The target was a YlxR family protein from Actinomycetes.

Target sequence: MVIRTCVGCRQRADKSTLVRVVARREGTEWSVLPDARGTLPGRGAYLHPSPECLDLAIRRRAFGRALRVEGRLTTDALGALFAQNQDQST

Starting nanobody, numbered sequentially along the chain: QVQLVESGGGLVQAGGSLRLSCAASERILSYYNVGWFRQAPGKEREFVAAIYSGDDSTDYADSVKGRFTISRDNNKNTISLQMNSLKPEDTAVYYCAAWLTTGPPRDTSGYFHWGQGTQVTVSS

Predicted starting complex, target first:
Amino acid sequence: MVIRTCVGCRQRADKSTLVRVVARREGTEWSVLPDARGTLPGRGAYLHPSPECLDLAIRRRAFGRALRVEGRLTTDALGALFAQNQDQST
Amino acid sequence: QVQLVESGGGLVQAGGSLRLSCAASERILSYYNVGWFRQAPGKEREFVAAIYSGDDSTDYADSVKGRFTISRDNNKNTISLQMNSLKPEDTAVYYCAAWLTTGPPRDTSGYFHWGQGTQVTVSS
């Protein structure tokens, strides 16, 4: 069991319940993208795949710090992906 | 919205073959690990096969290795499971699944999107 902290809600969780995300430079901004296999190079951060934890991470500006990138960030890909994770988990 | 719809189930004689297909409602399926699980009456849902995001590496349950082949077609946004040399113990409802968490697929405690299932029945 490997424990990681969700950058949204700041709860410790089994890595197997979290999504690894990485930053990719795309033009003038960074895109935060999922790395479901966990094999993409670079600094990663971990996040519950829920809209609630994504919103918390955005409000706290956690991605720039966690991924060690500066400048404009977009999380549009994660927003689209996590929209369906609205069962009883918050 | 990720919705998954399975098709291709049915009744087949032992030794026969079936090809299951799973269509996704979103063209973003390439970000997901995808796979197949099955559940026989009175048993827990069990892992069958996965094809992983990024490198399309595959993983199979020992009970199906050499008989089943998973594939992904990102252009058609579908996942397929070719099932050969079918046995009566393969009888189950087969579920397509998609997930973003990095843990092993046999641990379904993470966030999984599930289809509604398709019945496969293998007669002696």

All structures and binding changes below were predicted by a computational model, and none was measured.

The first step was Ile28Val in the binder's CDR1. According to the prediction, it made the binder better at holding the target. Both side chains packed against target Leu81, so the contacts did not explain the gain, though the smaller one may have fitted more easily. Val28 entered the baseline.

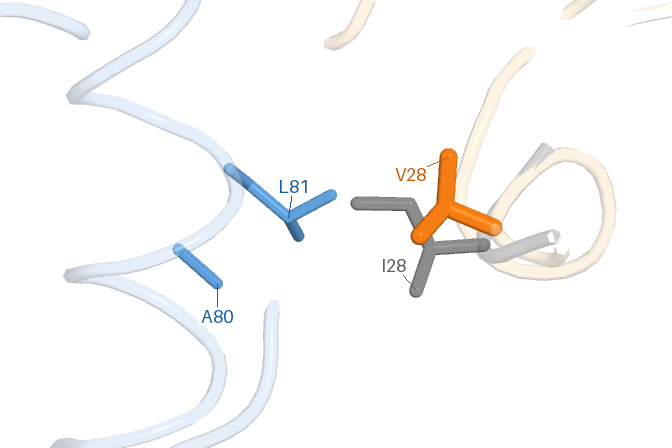
Ile28Val beside target Ala80 and Leu81, with the old side chain in gray, the new one in orange and target residues in blue. Throughout, dashed lines are the polar contacts of just the one model drawn; the text counts only contacts that most of the models share.

Taken on its own, Ser57Asp in CDR2 appeared to be roughly binding-neutral in the model. A hydrogen bond to target Arg37 became a salt bridge. Binder Asp55 already paired with that arginine, so a further negative charge may have had little to add. Ser57 stayed.

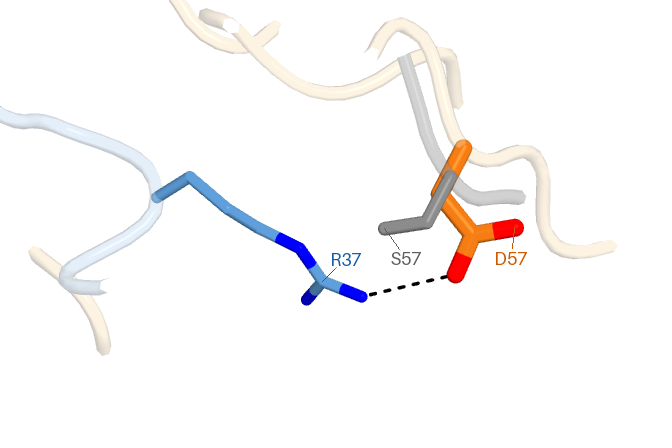
Ser57Asp with target Arg37.

The predicted result for Tyr32Phe/Asp55Phe/Tyr111Glu was a large setback. In the baseline, these binder positions had packed on target Leu81, formed a salt bridge with Arg37 and packed on Pro49, respectively. The variant could not be placed reliably on the target, and no single substitution could be blamed.

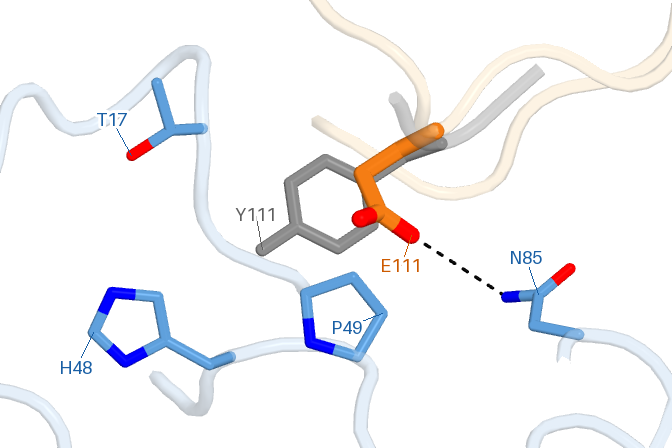
Tyr111Glu near target Thr17, His48, Pro49 and Asn85.

Asp55Gly/Thr102Leu/Phe112Leu was predicted to strengthen binding. Gly55 gave up the salt bridge to target Arg37. In CDR3, Leu102 kept the backbone hydrogen bond to target Leu18, and traded threonine's contacts with the Lys15 backbone and Ala36 for packing on Lys15, Arg20 and Tyr46. Leu112 reached target Pro49, whereas phenylalanine had made no consistent contact.

Elsewhere, binder Tyr32 gained a hydrogen bond to the target's Leu81 backbone, Leu100 reached Pro34 and Thr101 reached Pro49, while Gln1 and Tyr111 lost packing contacts. The new nonpolar packing may have outweighed the losses. All three substitutions were carried forward.

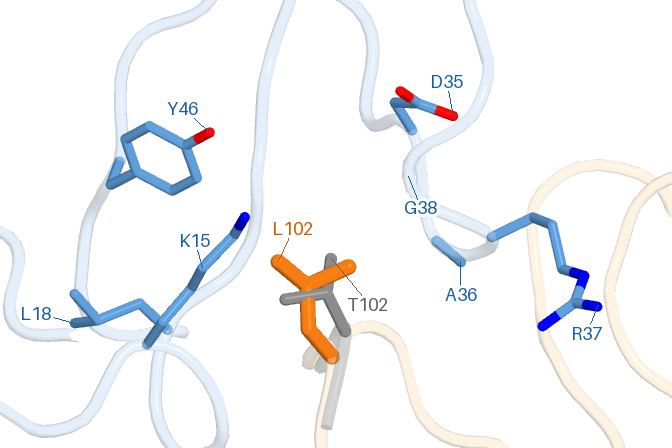
Thr102Leu among target Lys15, Leu18, Ala36, Arg37 and Tyr46.

Against the new baseline, Thr101Asn/Leu102Thr/Gly103Ala was predicted to bind far more weakly. Binder Thr101 and Gly103 had both hydrogen-bonded to the backbone of target Ser16, and Thr101 had packed on Thr17, Leu18 and Pro49. Changing three consecutive residues may have upset this close fit, but the model gave no dependable pose to inspect.

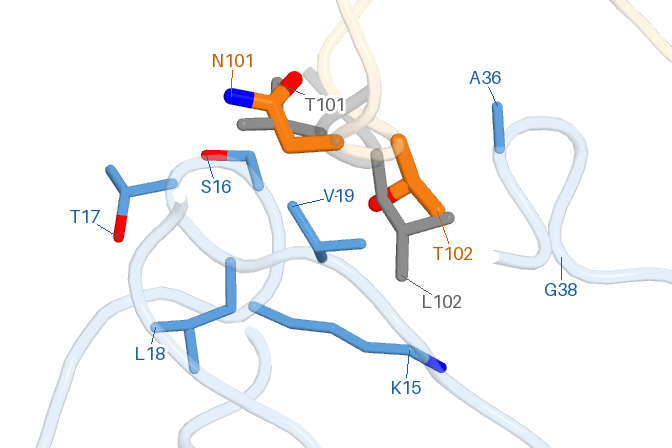
Leu102Thr and Thr101Asn laid onto the earlier pose, near target Lys15 through Val19.

According to the prediction, Val28Ile/Thr101Arg/Gly103Asn made the binder much worse at holding the target. No reliable complex emerged. Ile28 had been compatible with binding in the starting model, so suspicion fell on the two larger CDR3 side chains, which may have crowded the backbone around target Ser16.

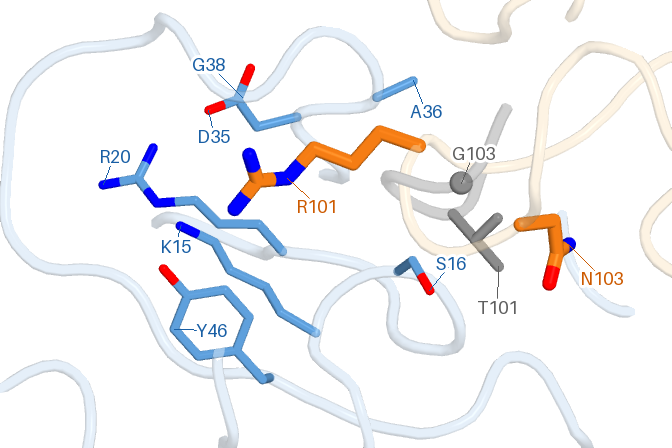
Thr101Arg and Gly103Asn laid onto the earlier pose, near target Lys15, Ser16 and Arg20.

Taken together, Asp56Glu/Leu100Val/Thr101Asn appeared to disfavor binding strongly, and the predicted placement was uncertain. Binder Asp56 had formed a salt bridge with target Arg37, and Leu100 had packed on Val19, Pro34 and Phe82. Glutamate kept the charge, but valine may have been too short for that hydrophobic patch. This was also the third unfavorable variant lacking Thr101.

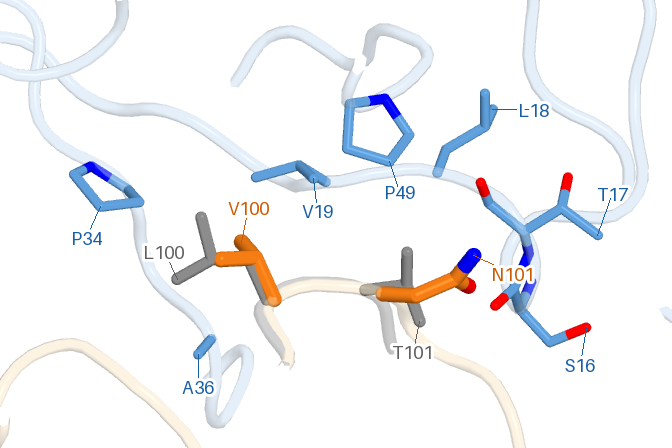
Thr101Asn and Leu100Val laid onto the earlier pose, near target Ser16 through Val19, Pro34 and Pro49.

For Tyr31Gln, the prediction was a large setback. The CDR1 tyrosine had lain against target Leu33, Pro34 and Leu81, and without it the model found no convincing pose. A flexible, polar glutamine probably could not cover these nonpolar residues as the ring had.

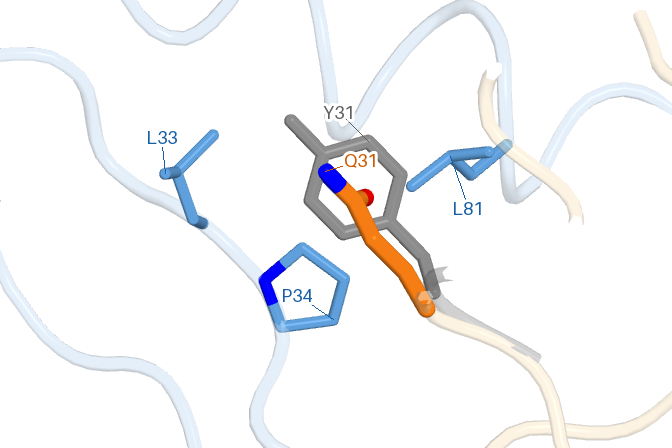
Tyr31Gln laid onto the earlier pose, with target Leu33, Pro34 and Leu81.

Tyr52Asp/Ser53Lys/Ser57Asn was predicted to weaken binding greatly. All three CDR2 residues had faced target Arg37: Tyr52 packed on it, Ser53 hydrogen-bonded to its backbone and Ser57 grazed it. Removing the ring and putting a positive charge near the arginine were both plausible causes, though the new arrangement was too uncertain to tell.

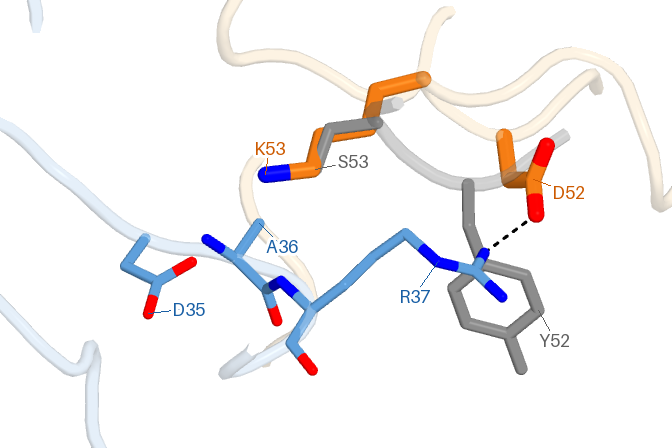
Ser53Lys and Tyr52Asp near target Asp35, Ala36 and Arg37.

Compared with the baseline, Gly103His was far weaker in the prediction. Histidine packed on target Ser16, but glycine's backbone hydrogen bond to that residue disappeared. Binder Leu100 also lost target Pro34, and Leu102 lost Tyr46, suggesting that the bulky ring had shifted the loop.

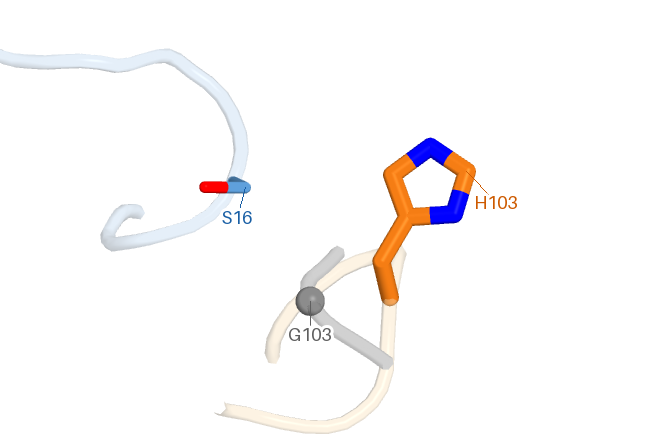
Gly103His with target Ser16.

According to the prediction, Tyr52Glu/Leu100Phe/Leu102Gln left the binder much worse at holding the target. It removed the ring against target Arg37, enlarged the side chain facing Val19, Pro34 and Phe82, and put a polar group where leucine had packed on Lys15, Arg20 and Tyr46. With no trustworthy pose, these effects could not be separated.

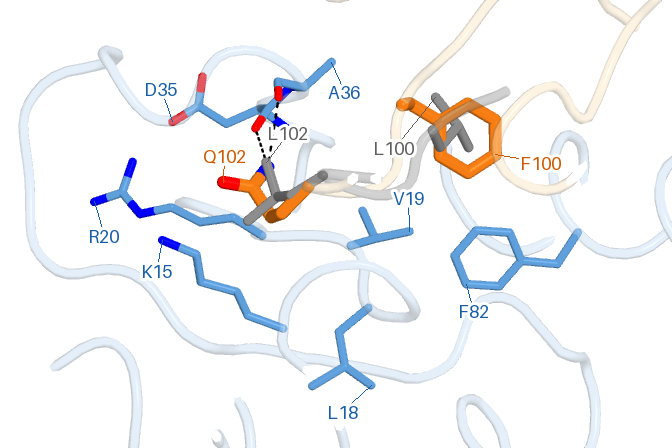
Leu102Gln and Leu100Phe near target Lys15, Leu18, Val19, Arg20 and Phe82.

As a set, Tyr31Ser/Leu100Pro/Leu102Tyr appeared to disfavor binding heavily, with no well-defined complex predicted. Binder Tyr31 and Leu100 had both covered target Pro34 and nearby hydrophobic residues. Serine and proline offered less surface, proline could also have distorted CDR3, and tyrosine added bulk at position 102.

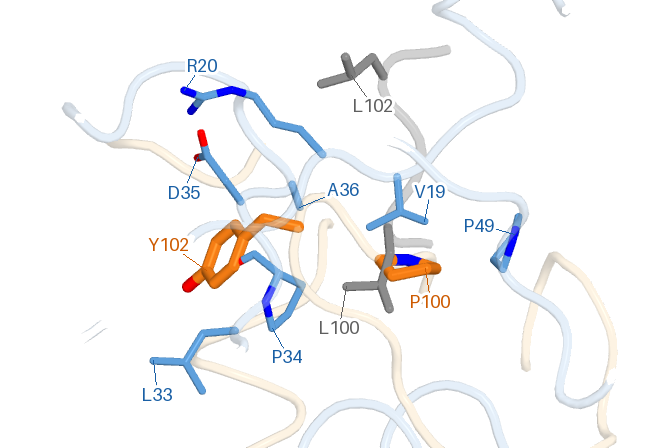
Leu102Tyr and Leu100Pro laid onto the earlier pose, near target Val19, Arg20, Pro34 and Pro49.

The computed outcome for Tyr32Lys was a large setback. The binder's tyrosine had packed on target Leu81 and hydrogen-bonded to its backbone. Lysine gave no reliable pose, perhaps because a charged, flexible chain was a poor partner for leucine.

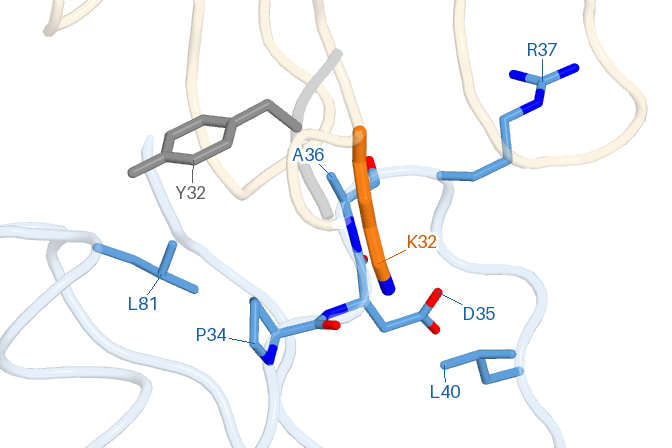
Tyr32Lys laid onto the earlier pose, near target Pro34, Ala36, Arg37 and Leu81.

Tyr32Phe/Leu102Ser was predicted to strengthen binding. Phe32 still packed on target Leu81 without the hydrogen bond, suggesting that the ring mattered more than the hydroxyl. Ser102 only brushed target Lys15, Ser16 and Leu18, giving up leucine's packing and backbone hydrogen bond. Binder Asn33 also lost its hold on target Ala36, and Thr101 lost Pro49. These losses did not explain the gain. Both substitutions joined the baseline.

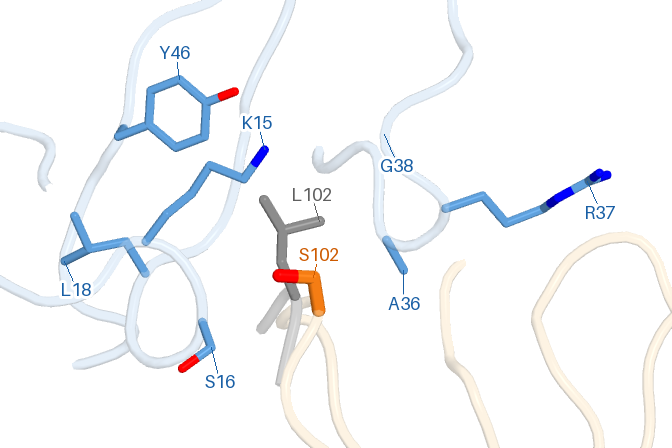
Leu102Ser near target Lys15, Ser16, Leu18 and Tyr46.

Relative to that baseline, Asn33His/Gly55Asp/Gly103Ala was predicted to bind more strongly. Where asparagine had only grazed target Ala36, His33 hydrogen-bonded to its backbone and packed on Ala36 and Arg37. Asp55 restored the salt bridge to target Arg37 and packed against it. Ala103 lost glycine's backbone bond to target Ser16, keeping only slight contact, while binder Thr101 regained Pro49. The fuller grip on the target's Ala36–Arg37 loop was a plausible source of the gain, and all three substitutions were kept.

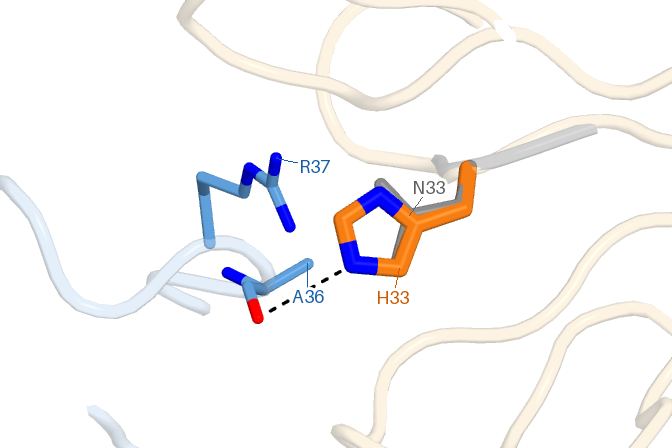
Asn33His with target Ala36 and Arg37.

According to the prediction, Ser53Trp made the binder much worse at holding the target. Serine had lightly touched target Ala36 and Arg37, whereas tryptophan only skimmed Asp35. The large ring apparently found nowhere to pack, though these small contact changes did not account for the size of the drop. Ser53 stayed.

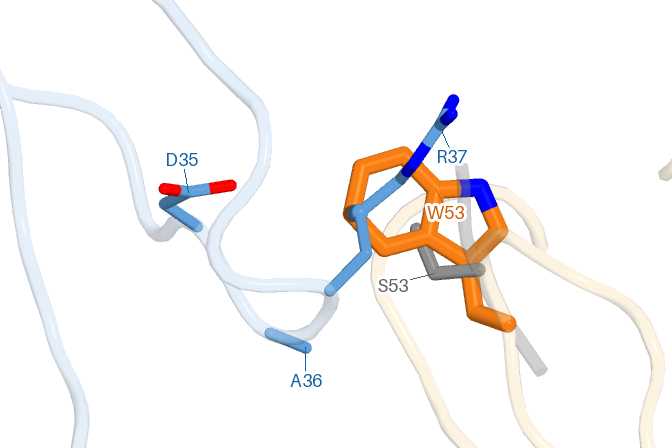
Ser53Trp near target Asp35, Ala36 and Arg37.

The best design carried Ile28Val/Tyr32Phe/Asn33His/Thr102Ser/Gly103Ala/Phe112Leu, with Asp55 back as it began. It was predicted to bind far better than the start, through a confidently modelled interface.

Final sequence: QVQLVESGGGLVQAGGSLRLSCAASERVLSYFHVGWFRQAPGKEREFVAAIYSGDDSTDYADSVKGRFTISRDNNKNTISLQMNSLKPEDTAVYYCAAWLTSAPPRDTSGYLHWGQGTQVTVSS

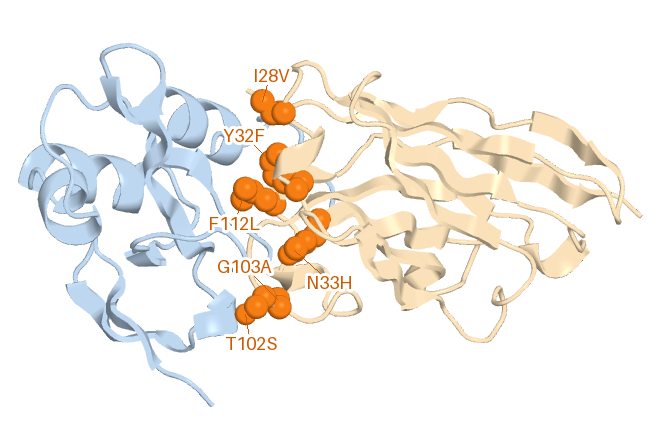
The final complex, with the target in pale blue, the binder in pale orange and side chains that differ from the start as orange spheres.

Overall, the predictions favored hydrophobic cover for target Leu33, Pro34, Leu81 and Phe82. Binder Val28, aromatic rings at 31 and 32, and Leu100 supplied it, with Leu112 packing on target Phe82 and Gln84 in the final model. Around target Ala36 and Arg37, they favored binder His33 and Tyr52 for packing, Asp55 for a salt bridge and a small residue at 53. Along target Ser16 to Leu18, they favored binder Thr101, which both hydrogen-bonded and packed, and glycine or alanine at 103. Position 102 accepted threonine, leucine or serine, depending on context.

The clearest things to avoid, each predicted to be costly alone, were glutamine at binder position 31, lysine at 32 and bulky rings at 53 or 103. An extra acid at 57 brought no clear benefit. Every variant that replaced binder Tyr52, Leu100 or Thr101 also fared badly, but these were never changed singly, so their importance remained an inference.